An arginine on a β-strand stands out in the binding site of this target, a MarR family EPS-associated transcriptional regulator from Campylobacterota. Around it lie tyrosines, isoleucines and charged residues from neighbouring strands and helices. Every structure and binding effect described here is inferred by computation, and none has been observed experimentally.

The target sequence, possibly a single domain of the protein, is: MNQEEIELKILRSVDKVTSQRTIADEIGYSLGKVNYVLKNLIDKGLIKTQRFVNSENKIQYKYLLTPKGIKEKIEITEKFISIKKAEYDELQKELEILKKVGSEIV

The starting design is a 91-residue minibinder: EKFDVFNVDFEKLNEDELIEVLIQMYEIYKDIFEENGGSGSLSEEMKDAYYDIDFMAEYIDLPVEESDEAYIKGLRNYLSEKRAVLKAYLQ

Modelled complex:
């Protein structure tokens, strides 16, 4: 899985949760990997973090997409849609060939 | 500036001192994590606590939209939880 795919998965998950563990479980990566990529996205200005006092009266943090982060999420999403369309088209061509071969045999 | 993080009474500390305790406690977590090759033998509770305090320490200087009283109470409760995890590991 390439770096952009990991980043997109995090950008899709980050505004829904406040836990690195929950992100890691959702996208199938280790806590260490999630921690590293989150810090990188924050350093790039795509995510900002905010600290607050939660309902248990403990300081906690949450993640927010920045305007730059939303723009980047859109661009990466468009790229992956294009990749998936190309993969779909290729599988569709292979299936059509197989169906022609199968009908000629029978 | 140097605290006995395992025994200090957080109620007696001001905000700057609580932040110093947090940094000292983070260094203890970090040393444990490095001694164990990053994670392999550590419990999930220890890994969760380490990555949590690592992130909190990195961004400790960001503003908080709470009253000073709520923030200080939040720090004390946070550190009490992280200390309990650390004590359970070291027993």
């Amino acid at each position: 899985m390439n770096q952009e795919e990991i980043e997109l998965k995090i950008l899709r998950s980050v505004d829904k949760v406040t836990s690195q563990r929950t992100i890691a479980d959702e996208i199938g990566y280790s806590l260490g990997k999630v921690n590293y990529v989150l810090k990188n996205l924050i350093d790039k200005g795509l995510i900002k973090t905010q600290r607050f006092v939660n309902s248990e009266n403990k300081i906690q943090y949450k993640y927010l997409l920045t305007p730059k982060g939303i723009k980047e999420k859109i661009e990466i999403t468009e790229k992956f849609i294009s990749i998936k369309k190309a993969e779909y088209d290729e599988l569709q061509k292979e299936l059509e060939i197989l169906k022609k071969v199968g009908s000629e045999i029978v | 500036e140097k605290f006995d993080v395992f025994n200090v009474d957080f109620e007696k500390l001001n905000e700057d001192e609580l932040i110093e305790v947090l940094i000292q406690m983070y260094e203890i977590y970090k040393d444990i994590f490095e001694e164990n090759g990053g994670s392999g033998s550590l419990s999930e509770e220890m890994k969760d606590a380490y990555y949590d305090i690592d992130f909190m320490a990195e961004y400790i200087d960001l503003p908080v939209e709470e009253s000073d009283e709520a923030y200080i109470k939040g720090l004390r409760n946070y550190l009490s939880e992280k200390r309990a995890v650390l004590k359970a590991y070291l027993q």

The binder lays helix 2 across the target's helices, while the following loop and helix 3 meet the strands around that arginine, R51. All swaps are in the binder, and each variant is compared with the parent sequence, the best design up to that point.

## Variant 1

In E58Y + I60V, helix 2 residue E58 only grazes target K39, and loop residue I60 hydrogen-bonds through its backbone to target R51. Predicted binding is greatly improved, and both swaps are carried forward. V60 keeps the backbone bond, while Y58 packs against target K39 and D43 and hydrogen-bonds to D43. Replacing a carboxylate near D43 with a ring bearing a hydrogen-bond donor plausibly helps, although the swaps are not separated here.

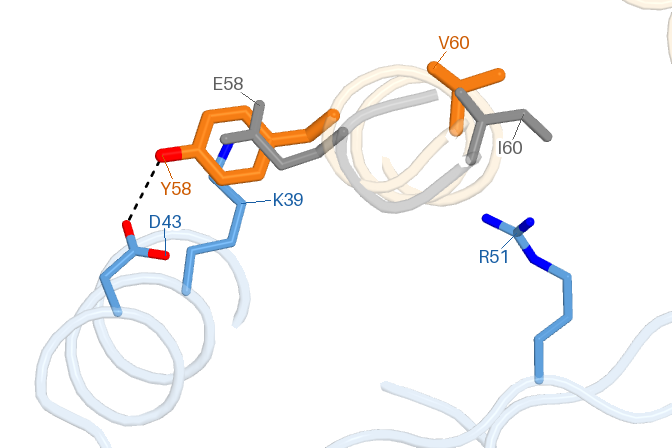
E58Y + I60V beside target K39, D43 and R51, with old side chains gray, new ones orange and target residues blue. Here and below, any dashes link polar atoms that lie close in one sampled model; a bond that most other predictions lack is treated as absent in the text.

## Variant 2

D54S + E65Q replaces a helix 2 aspartate salt-bridged to target K39 and a loop glutamate at the fringe of target R51. The variant ranks far lower. Neither new residue makes substantial contact, so the lost charge pair is a likely cause.

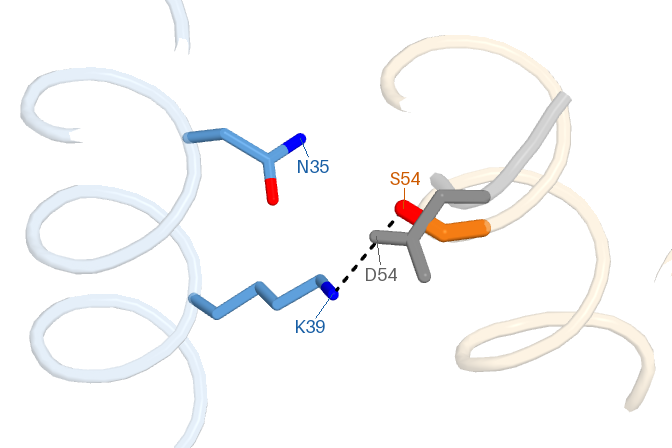
D54S with target N35 and K39.

## Variant 3

Y51Q + F55L changes two helix 2 aromatics. Y51 rests on target L31, G32 and N35, and F55 sits among target Q20, L38, K39, I42, Y61 and Y63. The pair is predicted to be strongly deleterious. No reliable binding mode emerges, perhaps because too much packing surface disappears at once.

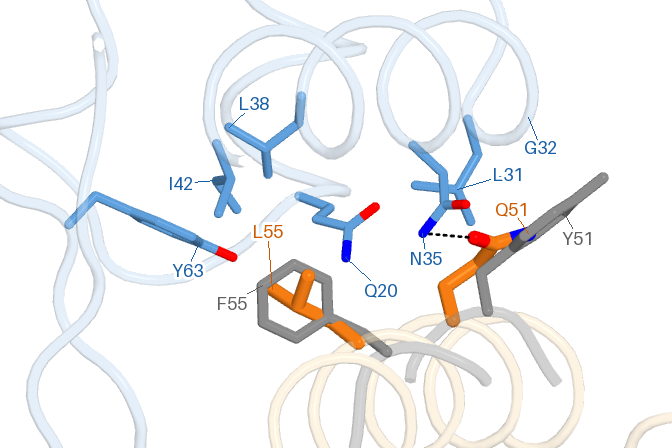
Y51Q + F55L with target Q20, L31, G32, N35, L38, I42 and Y63.

## Variant 4

E65Q + Y71L combines the peripheral loop position with a helix 3 tyrosine that hydrogen-bonds to target R51 and packs against target I59. Predicted affinity decreases sharply. L71 still reaches I59 but cannot bond to the arginine, which may explain the drop. However, E65Q also appears in variant 2 and could contribute to both results.

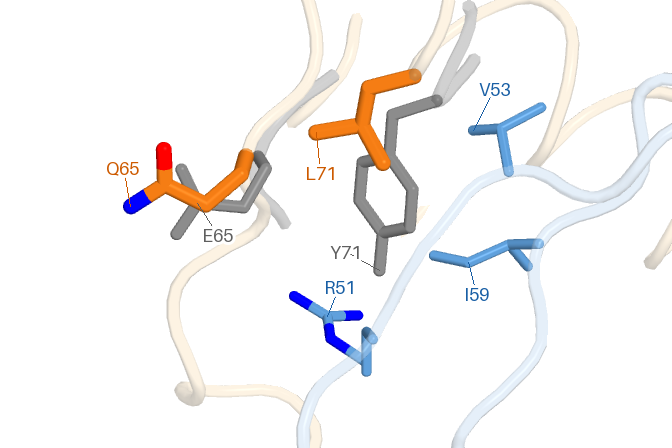
E65Q + Y71L near target R51, V53 and I59.

## Variant 5

In D54V + E66M, D54 is the partner of target K39, while loop residue E66 lies against target F52 and V53 and hydrogen-bonds to the V53 backbone. The swaps are expected to hurt badly. The binder cannot be placed with confidence, possibly because nonpolar side chains replace both polar anchors.

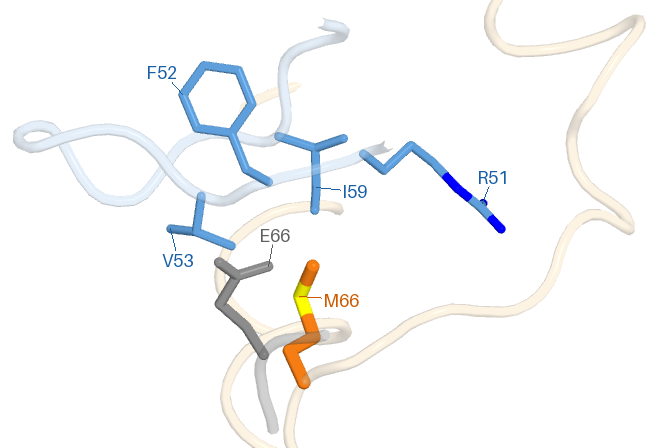
E66M with target R51, F52, V53 and I59.

## Variant 6

Y59T + Y78F alters a tyrosine in each of helices 2 and 3. Y59 packs against target I42 and hydrogen-bonds to target D43 and, through its backbone, R51; Y78 just brushes target I59. Predicted affinity increases, and both swaps enter the parent sequence. T59 packs against target Y61, while F78 makes no lasting contact. Binder Y58 now reaches target I42 and the K39 backbone, suggesting that a smaller neighbour lets it settle more closely, though Y78F may also contribute.

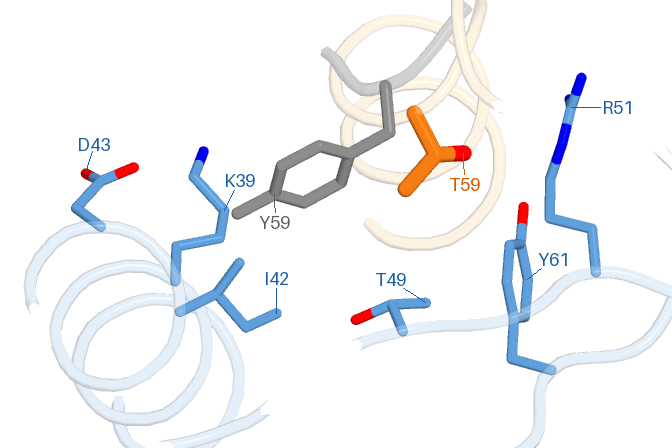
Y59T among target K39, I42, D43, T49, R51 and Y61.

## Variant 7

F55L + L62E changes the pocket phenylalanine, which now also touches target T49, and a loop leucine packed against target T49 and R51. Predicted binding is greatly reduced. L55 loses target L38, K39, I42 and T49, and E62 keeps only the backbone bond to R51. Poorer nonpolar packing at both sites probably accounts for this.

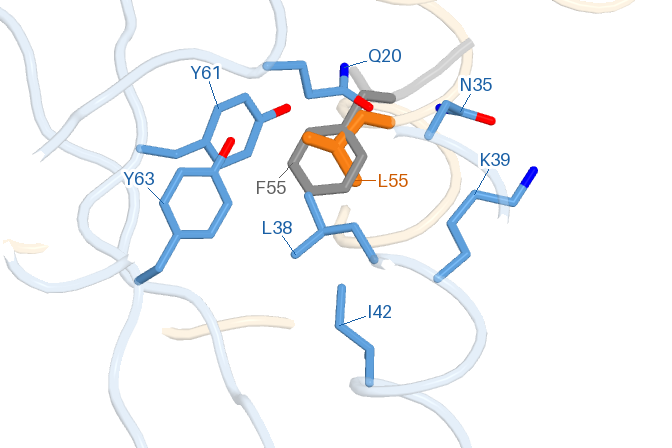
F55L with target Q20, N35, L38, K39, I42, Y61 and Y63.

## Variant 8

L62K + E66R puts positive charges in the loop, where L62 meets target T49 and R51 and E66 meets target F52 and V53. This variant ranks lower. Neither new residue holds a stable contact, perhaps because the nearby arginine repels them.

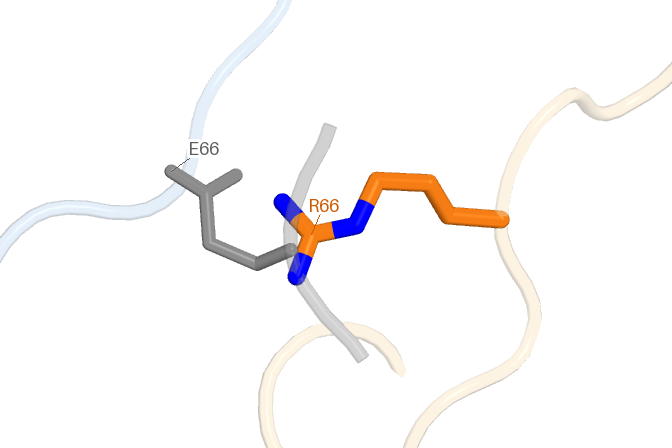
E66R, with the old binder overlaid on the new pose and no target residue near enough to draw.

## Variant 9

L75K + E81K acts on helix 3, where L75 packs against target I59 and E81 skirts target K58. A large decrease in affinity is predicted. K75 largely loses I59, K81 remains peripheral, and binder E66 loses its bond to the target backbone. Lysine probably suits neither the nonpolar contact nor the basic surroundings.

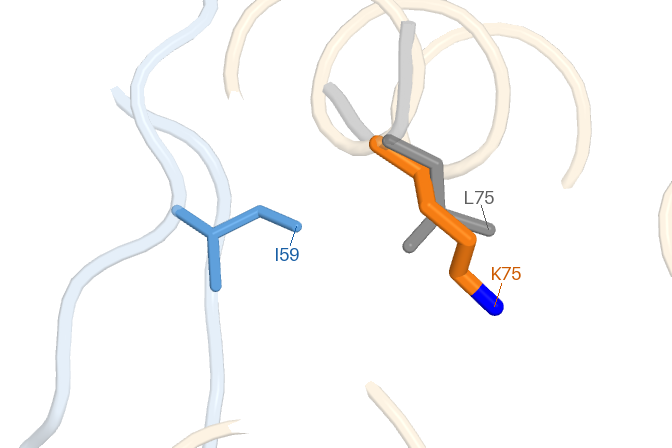
L75K beside target I59.

## Variant 10

V60I + E66Q concerns loop residues that hydrogen-bond to target R51 and V53, respectively. Predicted binding is essentially unchanged, and the parent sequence is retained. The contacts persist, so position 66 apparently needs a hydrogen-bonding group more than a charge. Tolerance of the restored isoleucine also points to E58Y as the main contributor in variant 1.

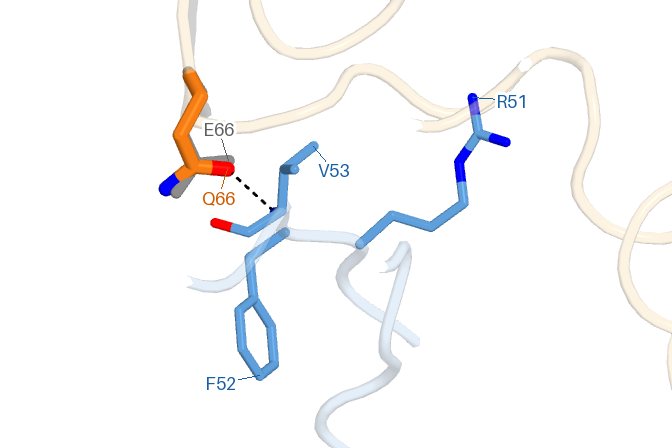
E66Q with target R51, F52 and V53.

## Variant 11

M56A + Y58E removes a helix 2 methionine packed against target I59 and the tyrosine engaging target K39, I42 and D43. The combination is predicted to be highly deleterious. No dependable complex is modelled; lost packing and an acid returned to the vicinity of D43 are plausible reasons.

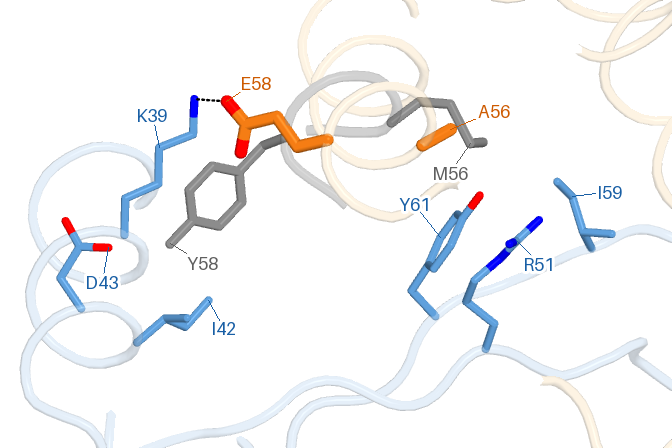
M56A + Y58E with target K39, I42, D43, R51, I59 and Y61.

## Variant 12

Y58F + Y71F deletes two hydroxyls. Y58 hydrogen-bonds to target D43 and the K39 backbone, and Y71 to target R51. Predicted binding is reduced. Both rings still pack but those bonds vanish, implying that at least one hydroxyl matters.

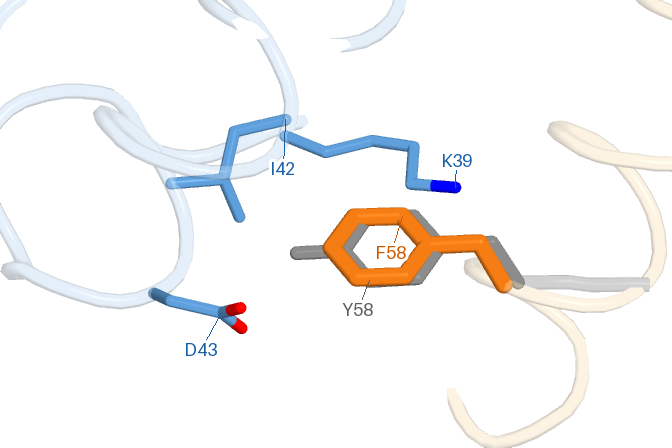
Y58F with target K39, I42 and D43.

## Variant 13

M56Y + T59N changes helix 2 residues resting on target I59 and Y61, respectively. The pair is expected to hurt. Y56 adds packing against target R51, and N59 hydrogen-bonds to target T49 and R51. However, binder Y71 loses its bond to R51 and F55 loses some packing, so the larger residues may displace better contacts.

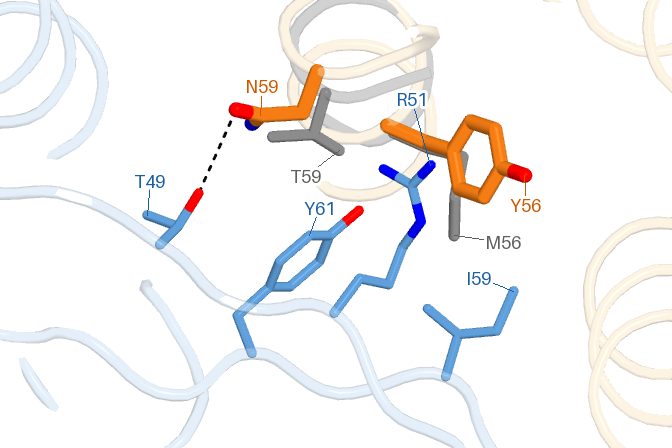
M56Y + T59N with target T49, R51, I59 and Y61.

## Variant 14

Y58W + G74H enlarges the tyrosine bonded to target D43 and a helix 3 glycine lying just off target N57 and I59. The variant ranks much lower. W58 still packs but forms neither of the tyrosine's hydrogen bonds. H74 gains packing and bonds to the target backbone, yet binder F55, E66 and Y71 all lose contacts, suggesting that the added bulk shifts the fit.

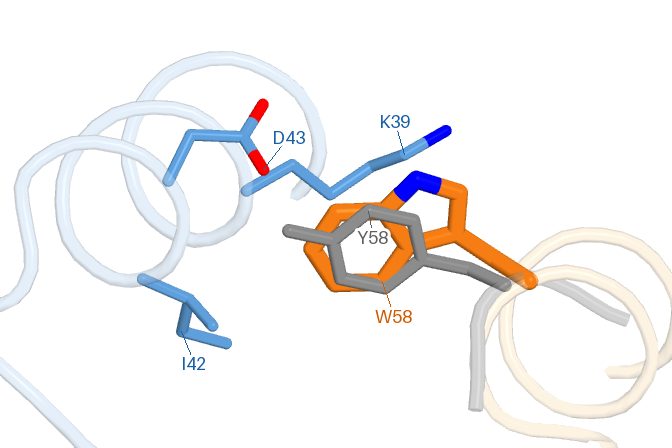
Y58W with target K39, I42 and D43.

## Variant 15

E44S + F55Q replaces a helix 2 glutamate salt-bridged to target R21, along with the pocket phenylalanine. Predicted affinity decreases steeply. S44 scarcely reaches R21, and Q55 hydrogen-bonds to target Q20 and Y63 but leaves L38 and I42. The new bonds apparently cannot repay the lost packing and salt bridge.

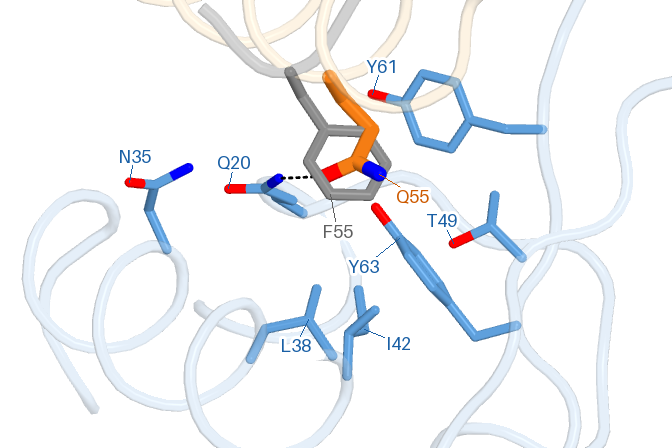
F55Q with target Q20, N35, L38, I42, T49, Y61 and Y63.

## Variant 16

D48I + L62Q changes the other helix 2 acid paired with target R21 and the loop leucine on target T49 and R51. The effect is predicted to be deleterious. Q62 trades packing for hydrogen bonds to T49, while I48 merely leans on R21. Binder E44 also loses its salt bridge, and leaving R21 unpaired is probably costly.

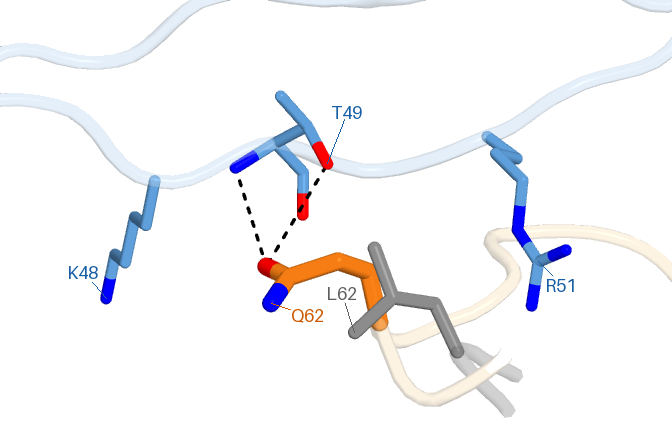
L62Q near target K48, T49 and R51.

## Variant 17

F55Y + E66Y places tyrosines in the pocket and at the loop position bonded to the target V53 backbone. Predicted binding is severely reduced. Y55 keeps most of its packing and hydrogen-bonds to target T49, whereas Y66 packs but loses the backbone bond. Either that loss or a hydroxyl in the pocket could be responsible.

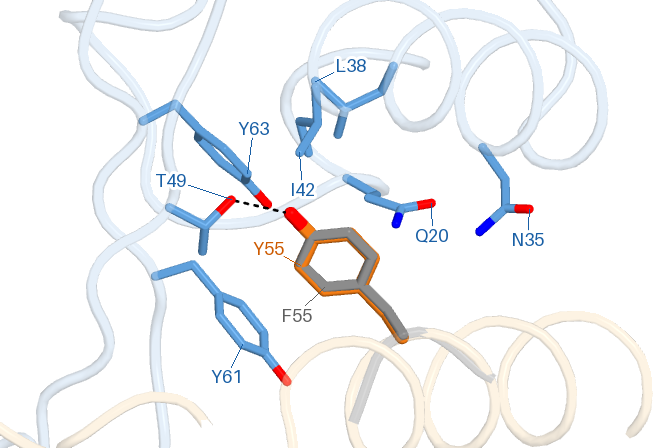
F55Y with target Q20, N35, L38, I42, T49, Y61 and Y63.

## Variant 18

D48E + F55Y lengthens the aspartate paired with target R21 and again changes the pocket phenylalanine. This variant ranks lower. E48 keeps the salt bridge and reaches target L31, and Y55 retains the packing and bonds to target T49. Apart from binder E44 losing its salt bridge, the contacts offer little explanation.

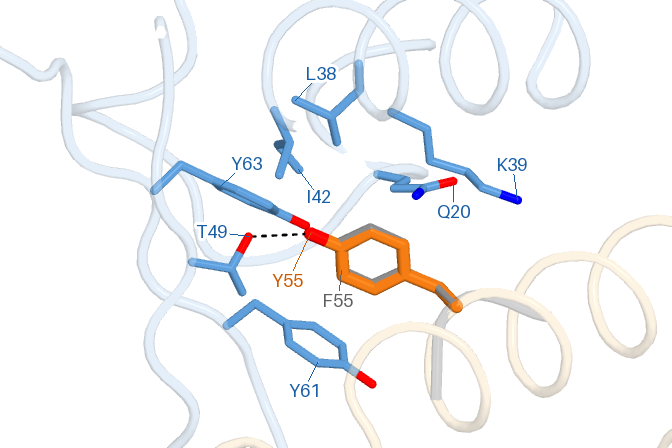
F55Y with target Q20, L38, K39, I42, T49, Y61 and Y63.

## Variant 19

F55L + M56A shrinks the pocket residue and its neighbour, which rests on target I59. The swaps are expected to hurt greatly. L55 keeps only target Q20 and Y63, A56 makes little contact, and binder Y58 loses target I42. The centre of the interface appears underfilled.

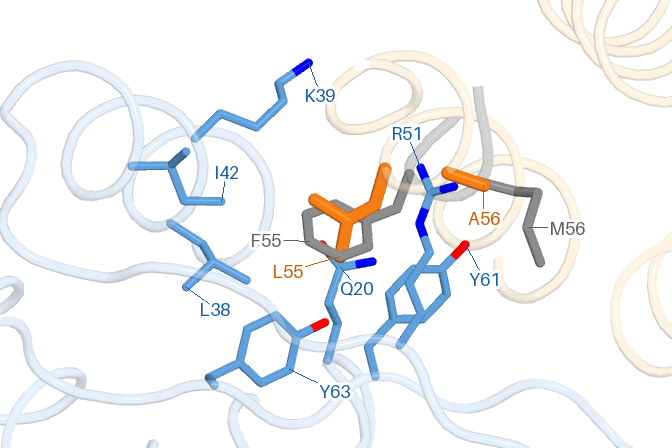
F55L + M56A with target Q20, L38, K39, I42, R51, Y61 and Y63.

## What the predictions favor

The best design is variant 6, which carries E58Y + Y59T + I60V + Y78F. It ranks far higher than the start and has a confidently modelled interface.

Its sequence is: EKFDVFNVDFEKLNEDELIEVLIQMYEIYKDIFEENGGSGSLSEEMKDAYYDIDFMAYTVDLPVEESDEAYIKGLRNFLSEKRAVLKAYLQ

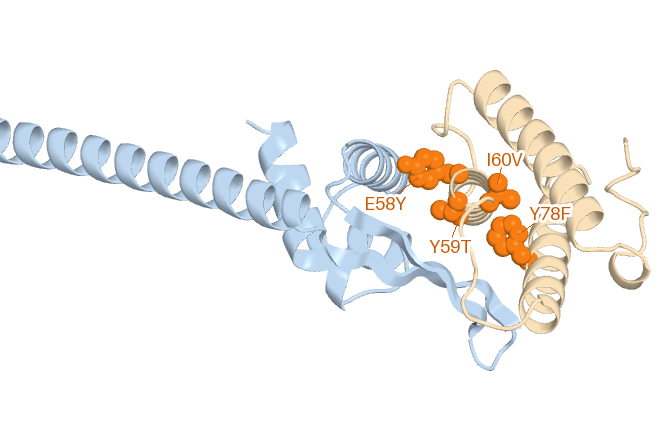
The final complex, with the target pale blue, the binder pale orange and side chains that differ from the start as orange spheres.

Because swaps come in pairs, individual preferences remain inferences. On helix 2, the predictions favor phenylalanine at 55 to fill the pocket around target L38, I42, Y61 and Y63, and tyrosine at 58 to combine packing with a hydrogen bond to target D43. Binder Y51, M56 and the compact T59 support them, while acids at 44, 48 and 54 pair with target R21 and K39.

Along the target's strands, the favored binder has valine or isoleucine at 60 and leucine at 62, both bonding through their backbones to target R51. Glutamate or glutamine at 66 bonds to the target V53 backbone, tyrosine at 71 engages target R51, and leucine at 75 covers target I59.

The changes to avoid, on these predictions, are smaller or more polar residues at 55, loss of the tyrosine hydroxyls at 58 and 71, removal of the paired acids, and added positive charge near target R51 and K58. Extra bulk or new hydrogen bonds are not expected to help when they come at the cost of existing contacts.